Interviewer: The target is a GreA/GreB family elongation factor.

Target sequence: MKPTPTFCKSDYQFLRELILKSKNSTNTKEANQLSQELDRAVISKESELDSVIRINSIVTIEDVKAKKQMKIQIVLPSAADVKQSKISILAPLSVAIIGFKENDEVDWELPAGIKTLKVIAVDNSAVHHS

Starting minibinder: MMTLEEIIERFRRQMRAARELYREQLREVEENGESEDAREFVFIIHQTMVLDAENQFEADLEELRQ

Co-folded model of the target and the binder:
């Protein structure tokens, strides 16, 4: 059962613009993948996104098979900083989980196969509201 | 606009940080006696961070050429 990603209208429009700028760069694969997710996304009110992974969300994810957790913050590419665990929205992991919510299980496609990630926690205190 | 030197230094910093995080996470896996699946997950996260740093480096170089 594959969950459906959710975005508010402003995030959706912003991500569409980011994808257009990225198609002429090295992030083409990730941009195409994000475009596919946006094509099937549900649009909701921003007030309904408290537990949804957005730009600037701090997210705890778990590899279901390994039972190993990781905490990251999804940021704009210009703000990426590995030392602070700030991962670009265009990174493969970020594209796999953006728009999903706490307790969702999300498939992450990798060369060696598919990994199932569970969204353990989403902290949206740093998310900028429009 | 970043200079070439600044672009190279940012790339080196991100690669160094990815390597340090990987070593720390592998140490945690070993100390806790975690599974081979956990070791694989740590490695995959490392590969993702390296790819992100490489993509940023290439994007910065492309912007400089314009």
């Amino acid at each position: 059962m594959k969950p459906t990603p959710t975005f508010c209208k402003s995030d959706y429009q912003f991500l569409r613009e980011l994808i257009l700028k990225s198609k002429n760069s090295t992030n083409t694969k990730e941009a195409n993948q994000l475009s596919q997710e946006l094509d099937r996304a549900v649009i909701s009110k921003e007030s309904e996104l408290d537990s949804v992974i957005r730009i600037n969300s701090i997210v705890t994810i778990e590899d279901v098979k390994a039972k190993k957790q990781m905490k990251i913050q999804i940021v704009l590419p210009s703000a990426a900083d590995v030392k602070q665990s700030k991962i670009s929205i265009l990174a493969p992991l970020s594209v796999a989980i953006i728009g999903f919510k706490e307790n969702d299980e999300v498939d992450w496609e990798l060369p060696a196969g598919i990994k199932t990630l569970k969204v353990i926690a989403v902290d949206n205190s740093a998310v900028h509201h429009s | 606009m970043m200079t070439l030197e600044e672009i190279i230094e940012r790339f080196r910093r991100q690669m160094r940080a990815a390597r340090e995080l990987y070593r720390e996470q592998l140490r945690e896996v070993e100390e806790n006696g975690e599974s081979e699946d956990a070791r694989e997950f740590v490695f995959i996260i490392h590969q993702t961070m390296v790819l992100d740093a490489e993509n940023q480096f290439e994007a910065d170089l492309e912007e400089l050429r314009q």

Every structure and binding outcome here is predicted, not measured.

What does E62->R do in the binder?

Designer: Computed binding holds level, so the starting design remains the incumbent. On helix 2, E62 has no lasting target contact, and arginine only grazes the target's N24, S25 and T26.

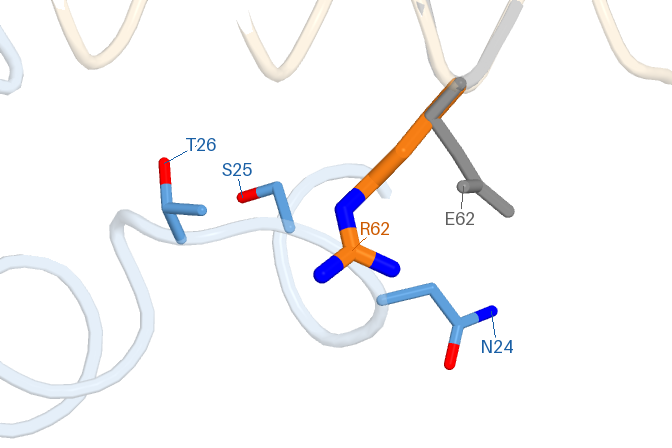
E62->R near target N24, S25 and T26, with the old side chain gray, the new one orange and target residues blue. Throughout, dashed lines are the polar contacts of just the one model drawn; a bond that most other predictions lack is treated as absent in the text.

Interviewer: What about E24->D with N55->A?

Designer: The modelled interface improves, and both changes are kept. Binder position 24, on helix 1, has no steady contact either way. On helix 2, N55 rests against target N27, whereas alanine meets T26. Binder Q56 and E58 gain hydrogen bonds to target A80 and T26 respectively, though Q14 loses its bond to A80. A smaller residue may let the helix settle differently, but neither change is isolated.

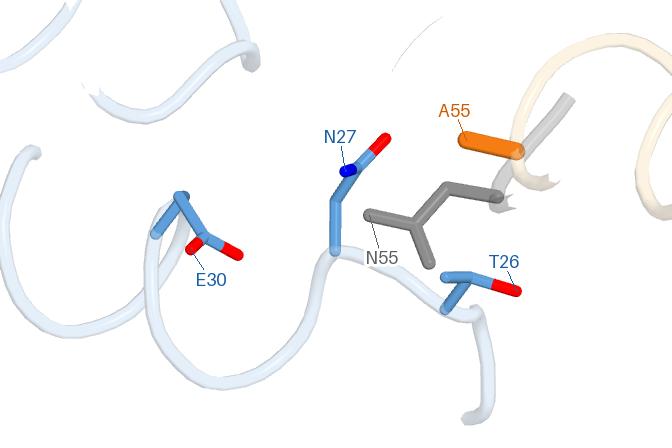
N55->A beside target T26, N27 and E30.

Interviewer: And E40->N with F41->Y?

Designer: Computed binding goes down sharply, and the pair is dropped. On the incumbent's helix 2, E40 forms a salt bridge with target K115, and F41 lies against target D63, K68 and M70. The variant cannot be placed reliably, so lost charge or a crowded hydroxyl are only possible causes.

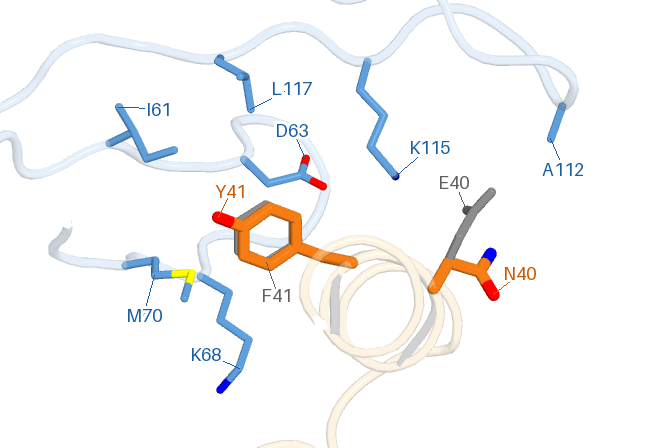
F41->Y and E40->N laid onto the incumbent's pose, near target D63, K68, M70 and K115.

Interviewer: How do E34->Y and E40->Q fare?

Designer: The modelled interface deteriorates badly, so the incumbent stays. Both changes remove an acid from a salt bridge: the binder's loop residue E34 pairs with target K68, and E40 with K115. Those charges may matter, but the variant's placement is too uncertain to tell.

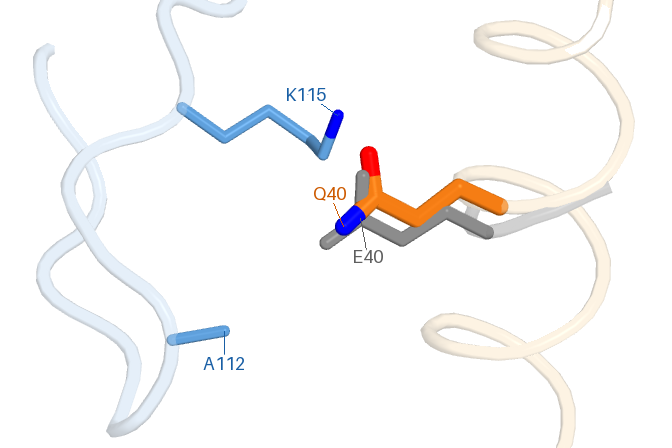
E40->Q near target A112 and K115.

Interviewer: What happens with E28->D and D37->N?

Designer: Computed binding falls steeply, and neither is kept. Binder E28, on helix 1, pairs with target K68, while D37, on helix 2, touches target A66 and pairs with K65. Shortening one acid and neutralizing the other could disturb these bridges, though there is no dependable pose to check.

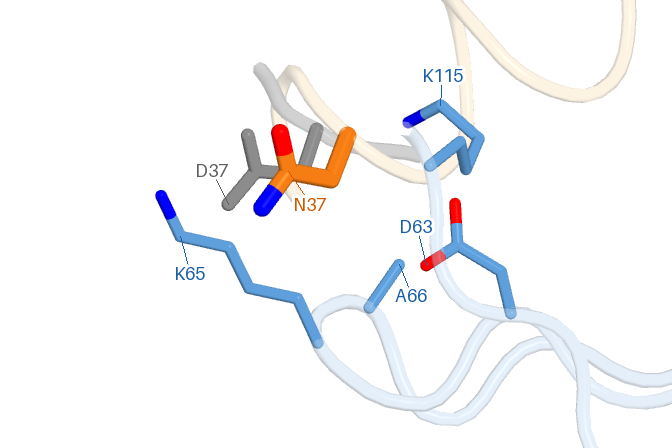
D37->N among target D63, K65, A66 and K115.

Interviewer: And M49->F alone?

Designer: Computed binding goes up, making this the incumbent. On helix 2, methionine touches target V82 and I87. Phenylalanine keeps both and also reaches M70, so the ring probably fills this hydrophobic patch better. Binder T48 gains contact with I87 too, while D37 loses its bridge to target K65.

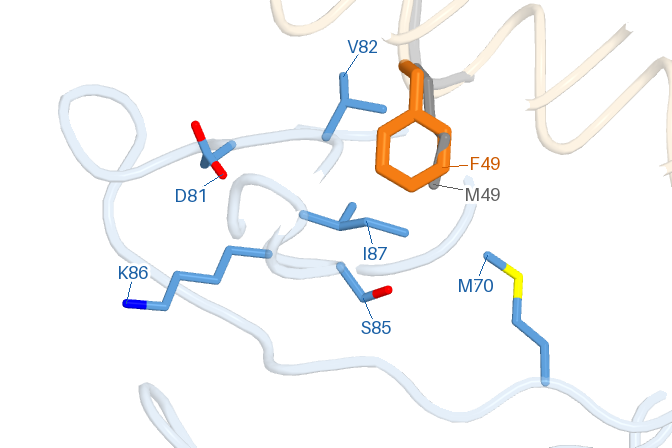
M49->F beside target M70, V82 and I87.

Interviewer: What does E62->R do on this background?

Designer: The modelled interface is about as good as before, so E62 stays. Arginine now hydrogen-bonds to the backbone of target N24 and leans on S25, where glutamate had no steady partner. Such polar contacts may barely repay the cost of displacing water.

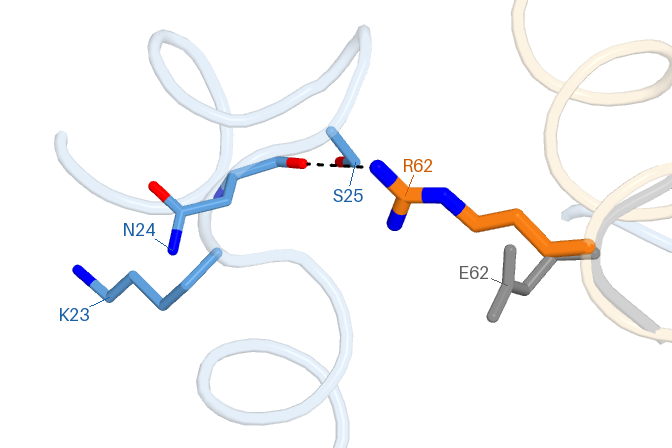
E62->R near target K23, N24 and S25.

Interviewer: How about E40->D?

Designer: Computed binding hardly moves, and the incumbent stands. The shorter acid gives up the salt bridge and only brushes target K115. Since both variants with a neutral amide here fare badly, nearby negative charge may matter more than the bridge itself, although each carries another change.

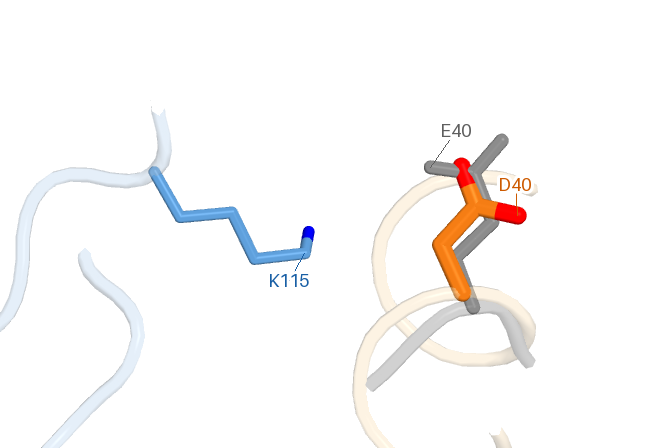
E40->D beside target K115.

Interviewer: And E28->R with D37->N?

Designer: There is little difference in computed binding, and neither is adopted. Binder E28 only grazes target K68 in this incumbent, and arginine finds no stable partner. Asparagine keeps aspartate's contacts with target K65 and A66. D37->N is thus tolerated here, so the earlier collapse may reflect E28->D, the combination, or a background in which D37 still formed a bridge.

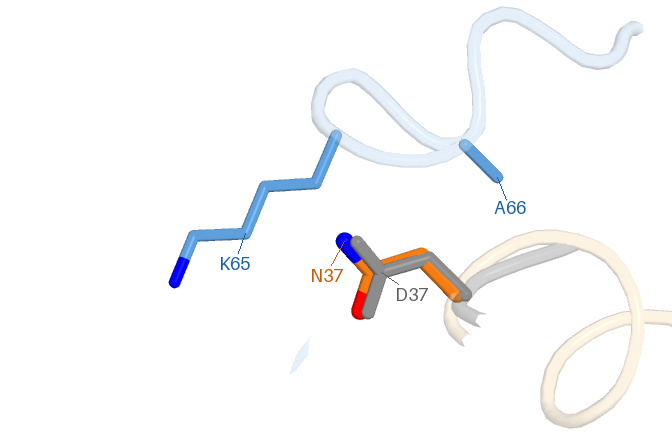
D37->N beside target K65 and A66.

Interviewer: What comes of L21->M with Q56->I?

Designer: The modelled interface improves, and both join the incumbent. On helix 1, methionine settles against target V82, which leucine scarcely reached. Isoleucine trades glutamine's hydrogen bonds to the target backbone at P77, S78 and A80 for nonpolar contact with P77. Binder R10 gains a bond to that proline's backbone, and D37 regains its bridge. Better hydrophobic fit is plausible, but the credit belongs to the pair.

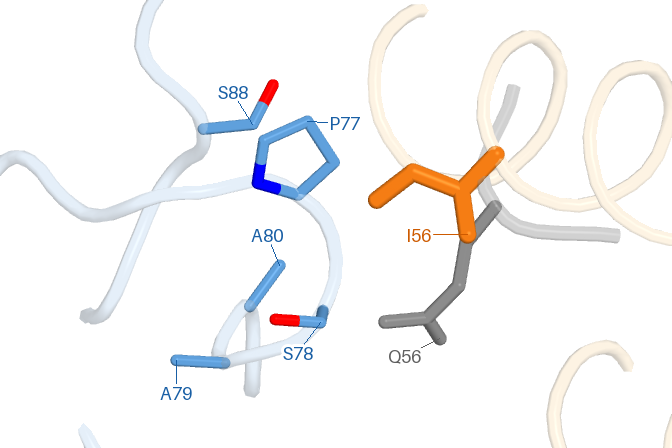
Q56->I near target P77, S78 and A80.

Interviewer: And R12->E with Q25->N?

Designer: Computed binding is essentially unchanged, so both are set aside. These helix 1 positions offer the target little before or after: 12 has no steady contact, and either amide at 25 just skims target M70.

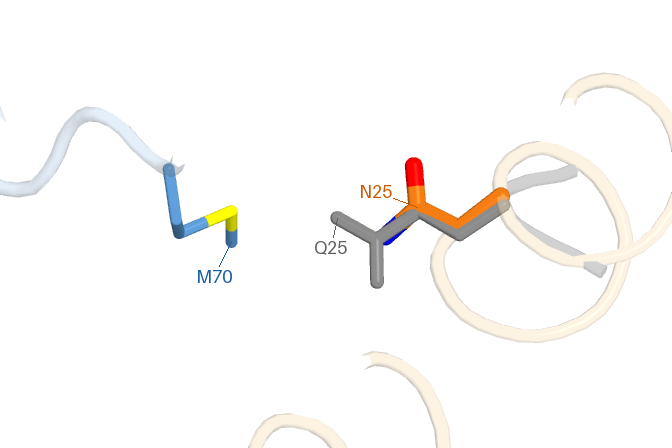
Q25->N beside target M70.

Interviewer: What about E58->I with E62->R?

Designer: The variant ties with the incumbent in computed binding and does not replace it. At 58, on helix 2, isoleucine meets target T26 as glutamate does, suggesting that charge is unnecessary there. Binder position 62 makes only glancing contact either way.

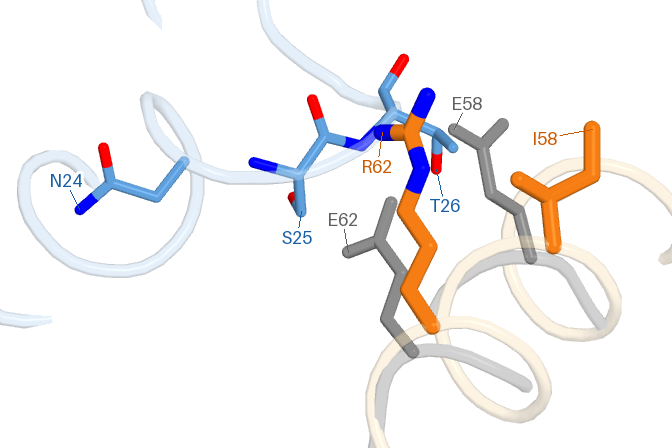
E58->I and E62->R near target N24, S25 and T26.

Interviewer: And T48->A with E62->R?

Designer: Computed binding stays level, and the incumbent remains. On helix 2, threonine touches target I87, L93 and W108 and hydrogen-bonds to the L93 backbone, while alanine keeps only W108. Arginine adds a bond to the backbone of target N24. Compensation is possible, but arginine's lack of effect elsewhere suggests that T48 is replaceable.

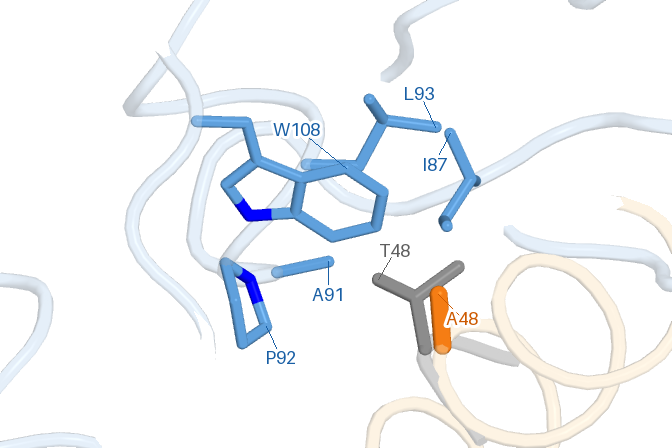
T48->A among target I87, L93 and W108.

Interviewer: How do I44->Y and I45->V do?

Designer: The modelled interface neither improves nor deteriorates appreciably, so both helix 2 isoleucines stay. Tyrosine retains target W108 and L110 and exchanges K115 for P111 and A112, while valine still meets M70. Binder T48 and D52 lose some packing, perhaps offsetting the ring's longer reach.

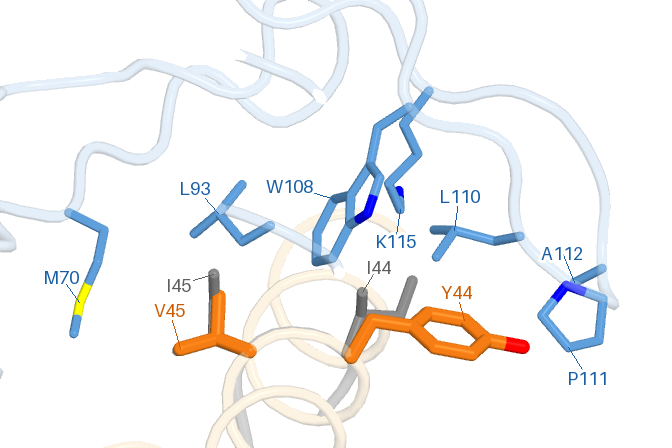
I44->Y and I45->V near target M70, W108, L110 and P111.

Interviewer: What about Q25->F with E58->Q?

Designer: Computed binding is much the same, and neither carries forward. Phenylalanine meets target M70 more fully than glutamine, but binder F49 shifts from M70 to target I72, so contact may simply be redistributed. Binder position 58 still touches target T26.

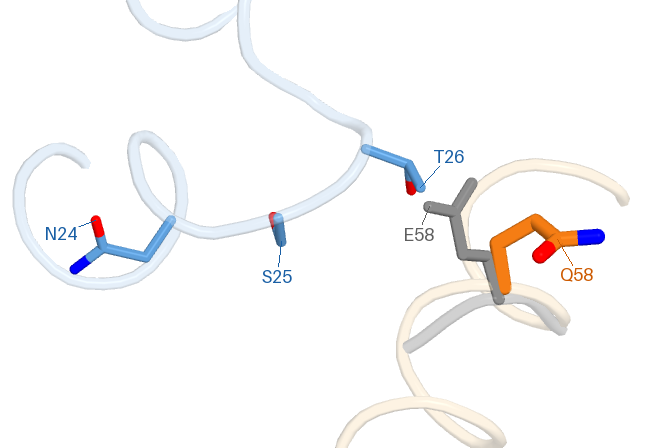
E58->Q near target N24, S25 and T26.

Interviewer: And E28->L with L51->G?

Designer: The modelled interface holds steady, leaving the incumbent in place. Leucine at 28 loses the bridge to target K68, glycine on helix 2 loses target P92, and binder T48 lets go of target L93 and W108. The contacts do not explain why this costs so little.

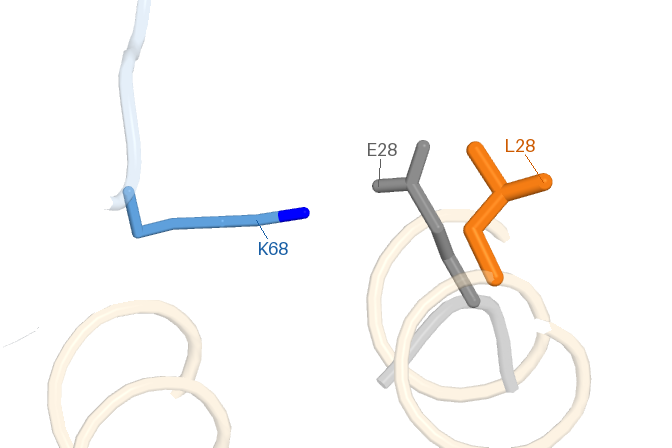
E28->L near target K68.

Interviewer: What do D37->E and A59->D give?

Designer: No real shift in computed binding, so neither is kept. The longer acid at 37 stays against target K65 and A66 without the salt bridge. On helix 2, D59 just reaches target T26, where alanine had no steady contact.

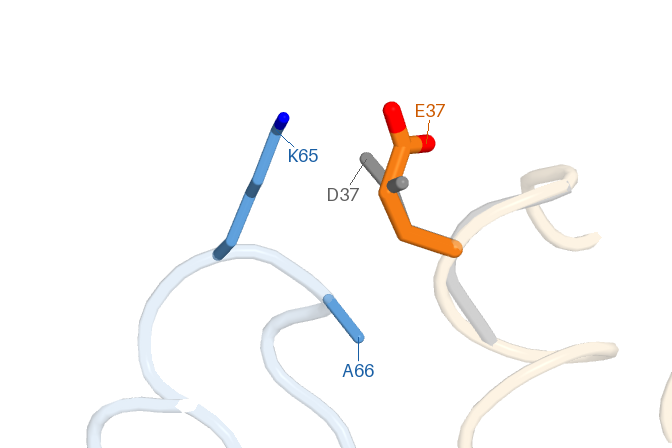
D37->E beside target K65 and A66.

Interviewer: And D37->E with E58->I?

Designer: Computed binding is again about equal, and the incumbent holds. Glutamate keeps target A66 but loses K65, while isoleucine preserves the contact with target T26. The K65 bridge appears dispensable on this background.

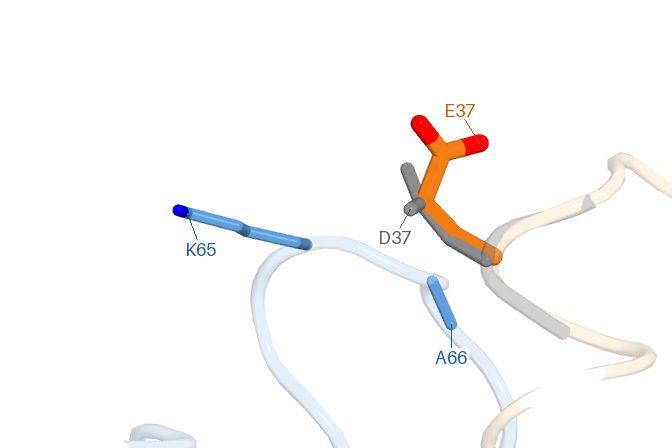
D37->E with target K65 and A66.

Interviewer: Which design is best overall?

Designer: The one carrying L21->M, E24->D, M49->F, N55->A and Q56->I. Its computed binding is far above the start's, and its interface is confidently predicted.

Final sequence: MMTLEEIIERFRRQMRAAREMYRDQLREVEENGESEDAREFVFIIHQTFVLDAEAIFEADLEELRQ

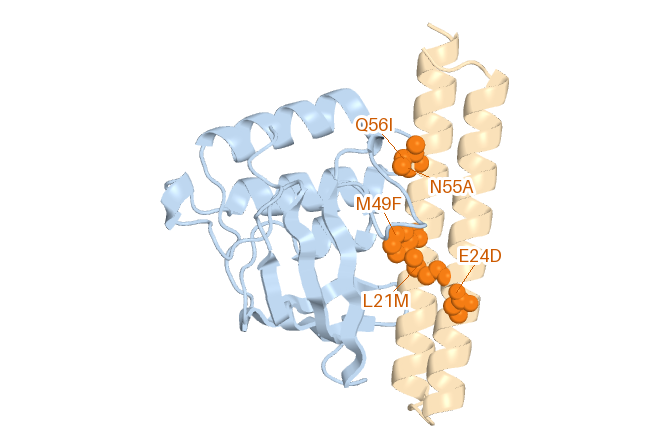
The final complex, with the target pale blue, the binder pale orange and side chains that differ from the start as orange spheres.

Interviewer: What does this target want from a binder?

Designer: The predictions favor hydrophobic coverage of target M70, V82 and I87, most clearly by phenylalanine at binder position 49. They also favor M21 with I56, against target V82 and P77, and a small A55 with D24, each supported only as a pair.

Helix 2 carries most of the modelled interface. F41 lies over target K68 and M70, a bulky residue at 44 covers W108 and L110, and a branched nonpolar one at 45 meets M70. Binder D52 hydrogen-bonds to target S88, though it is never varied.

The predictions favor keeping F41 and the acids at binder positions 34 and 40, facing target K68 and K115, and avoiding E28->D with D37->N. All these warnings rest on paired changes. The substitutions tried at binder positions 12, 25, 58, 59 and 62 bring no predicted gain, even when they add contacts.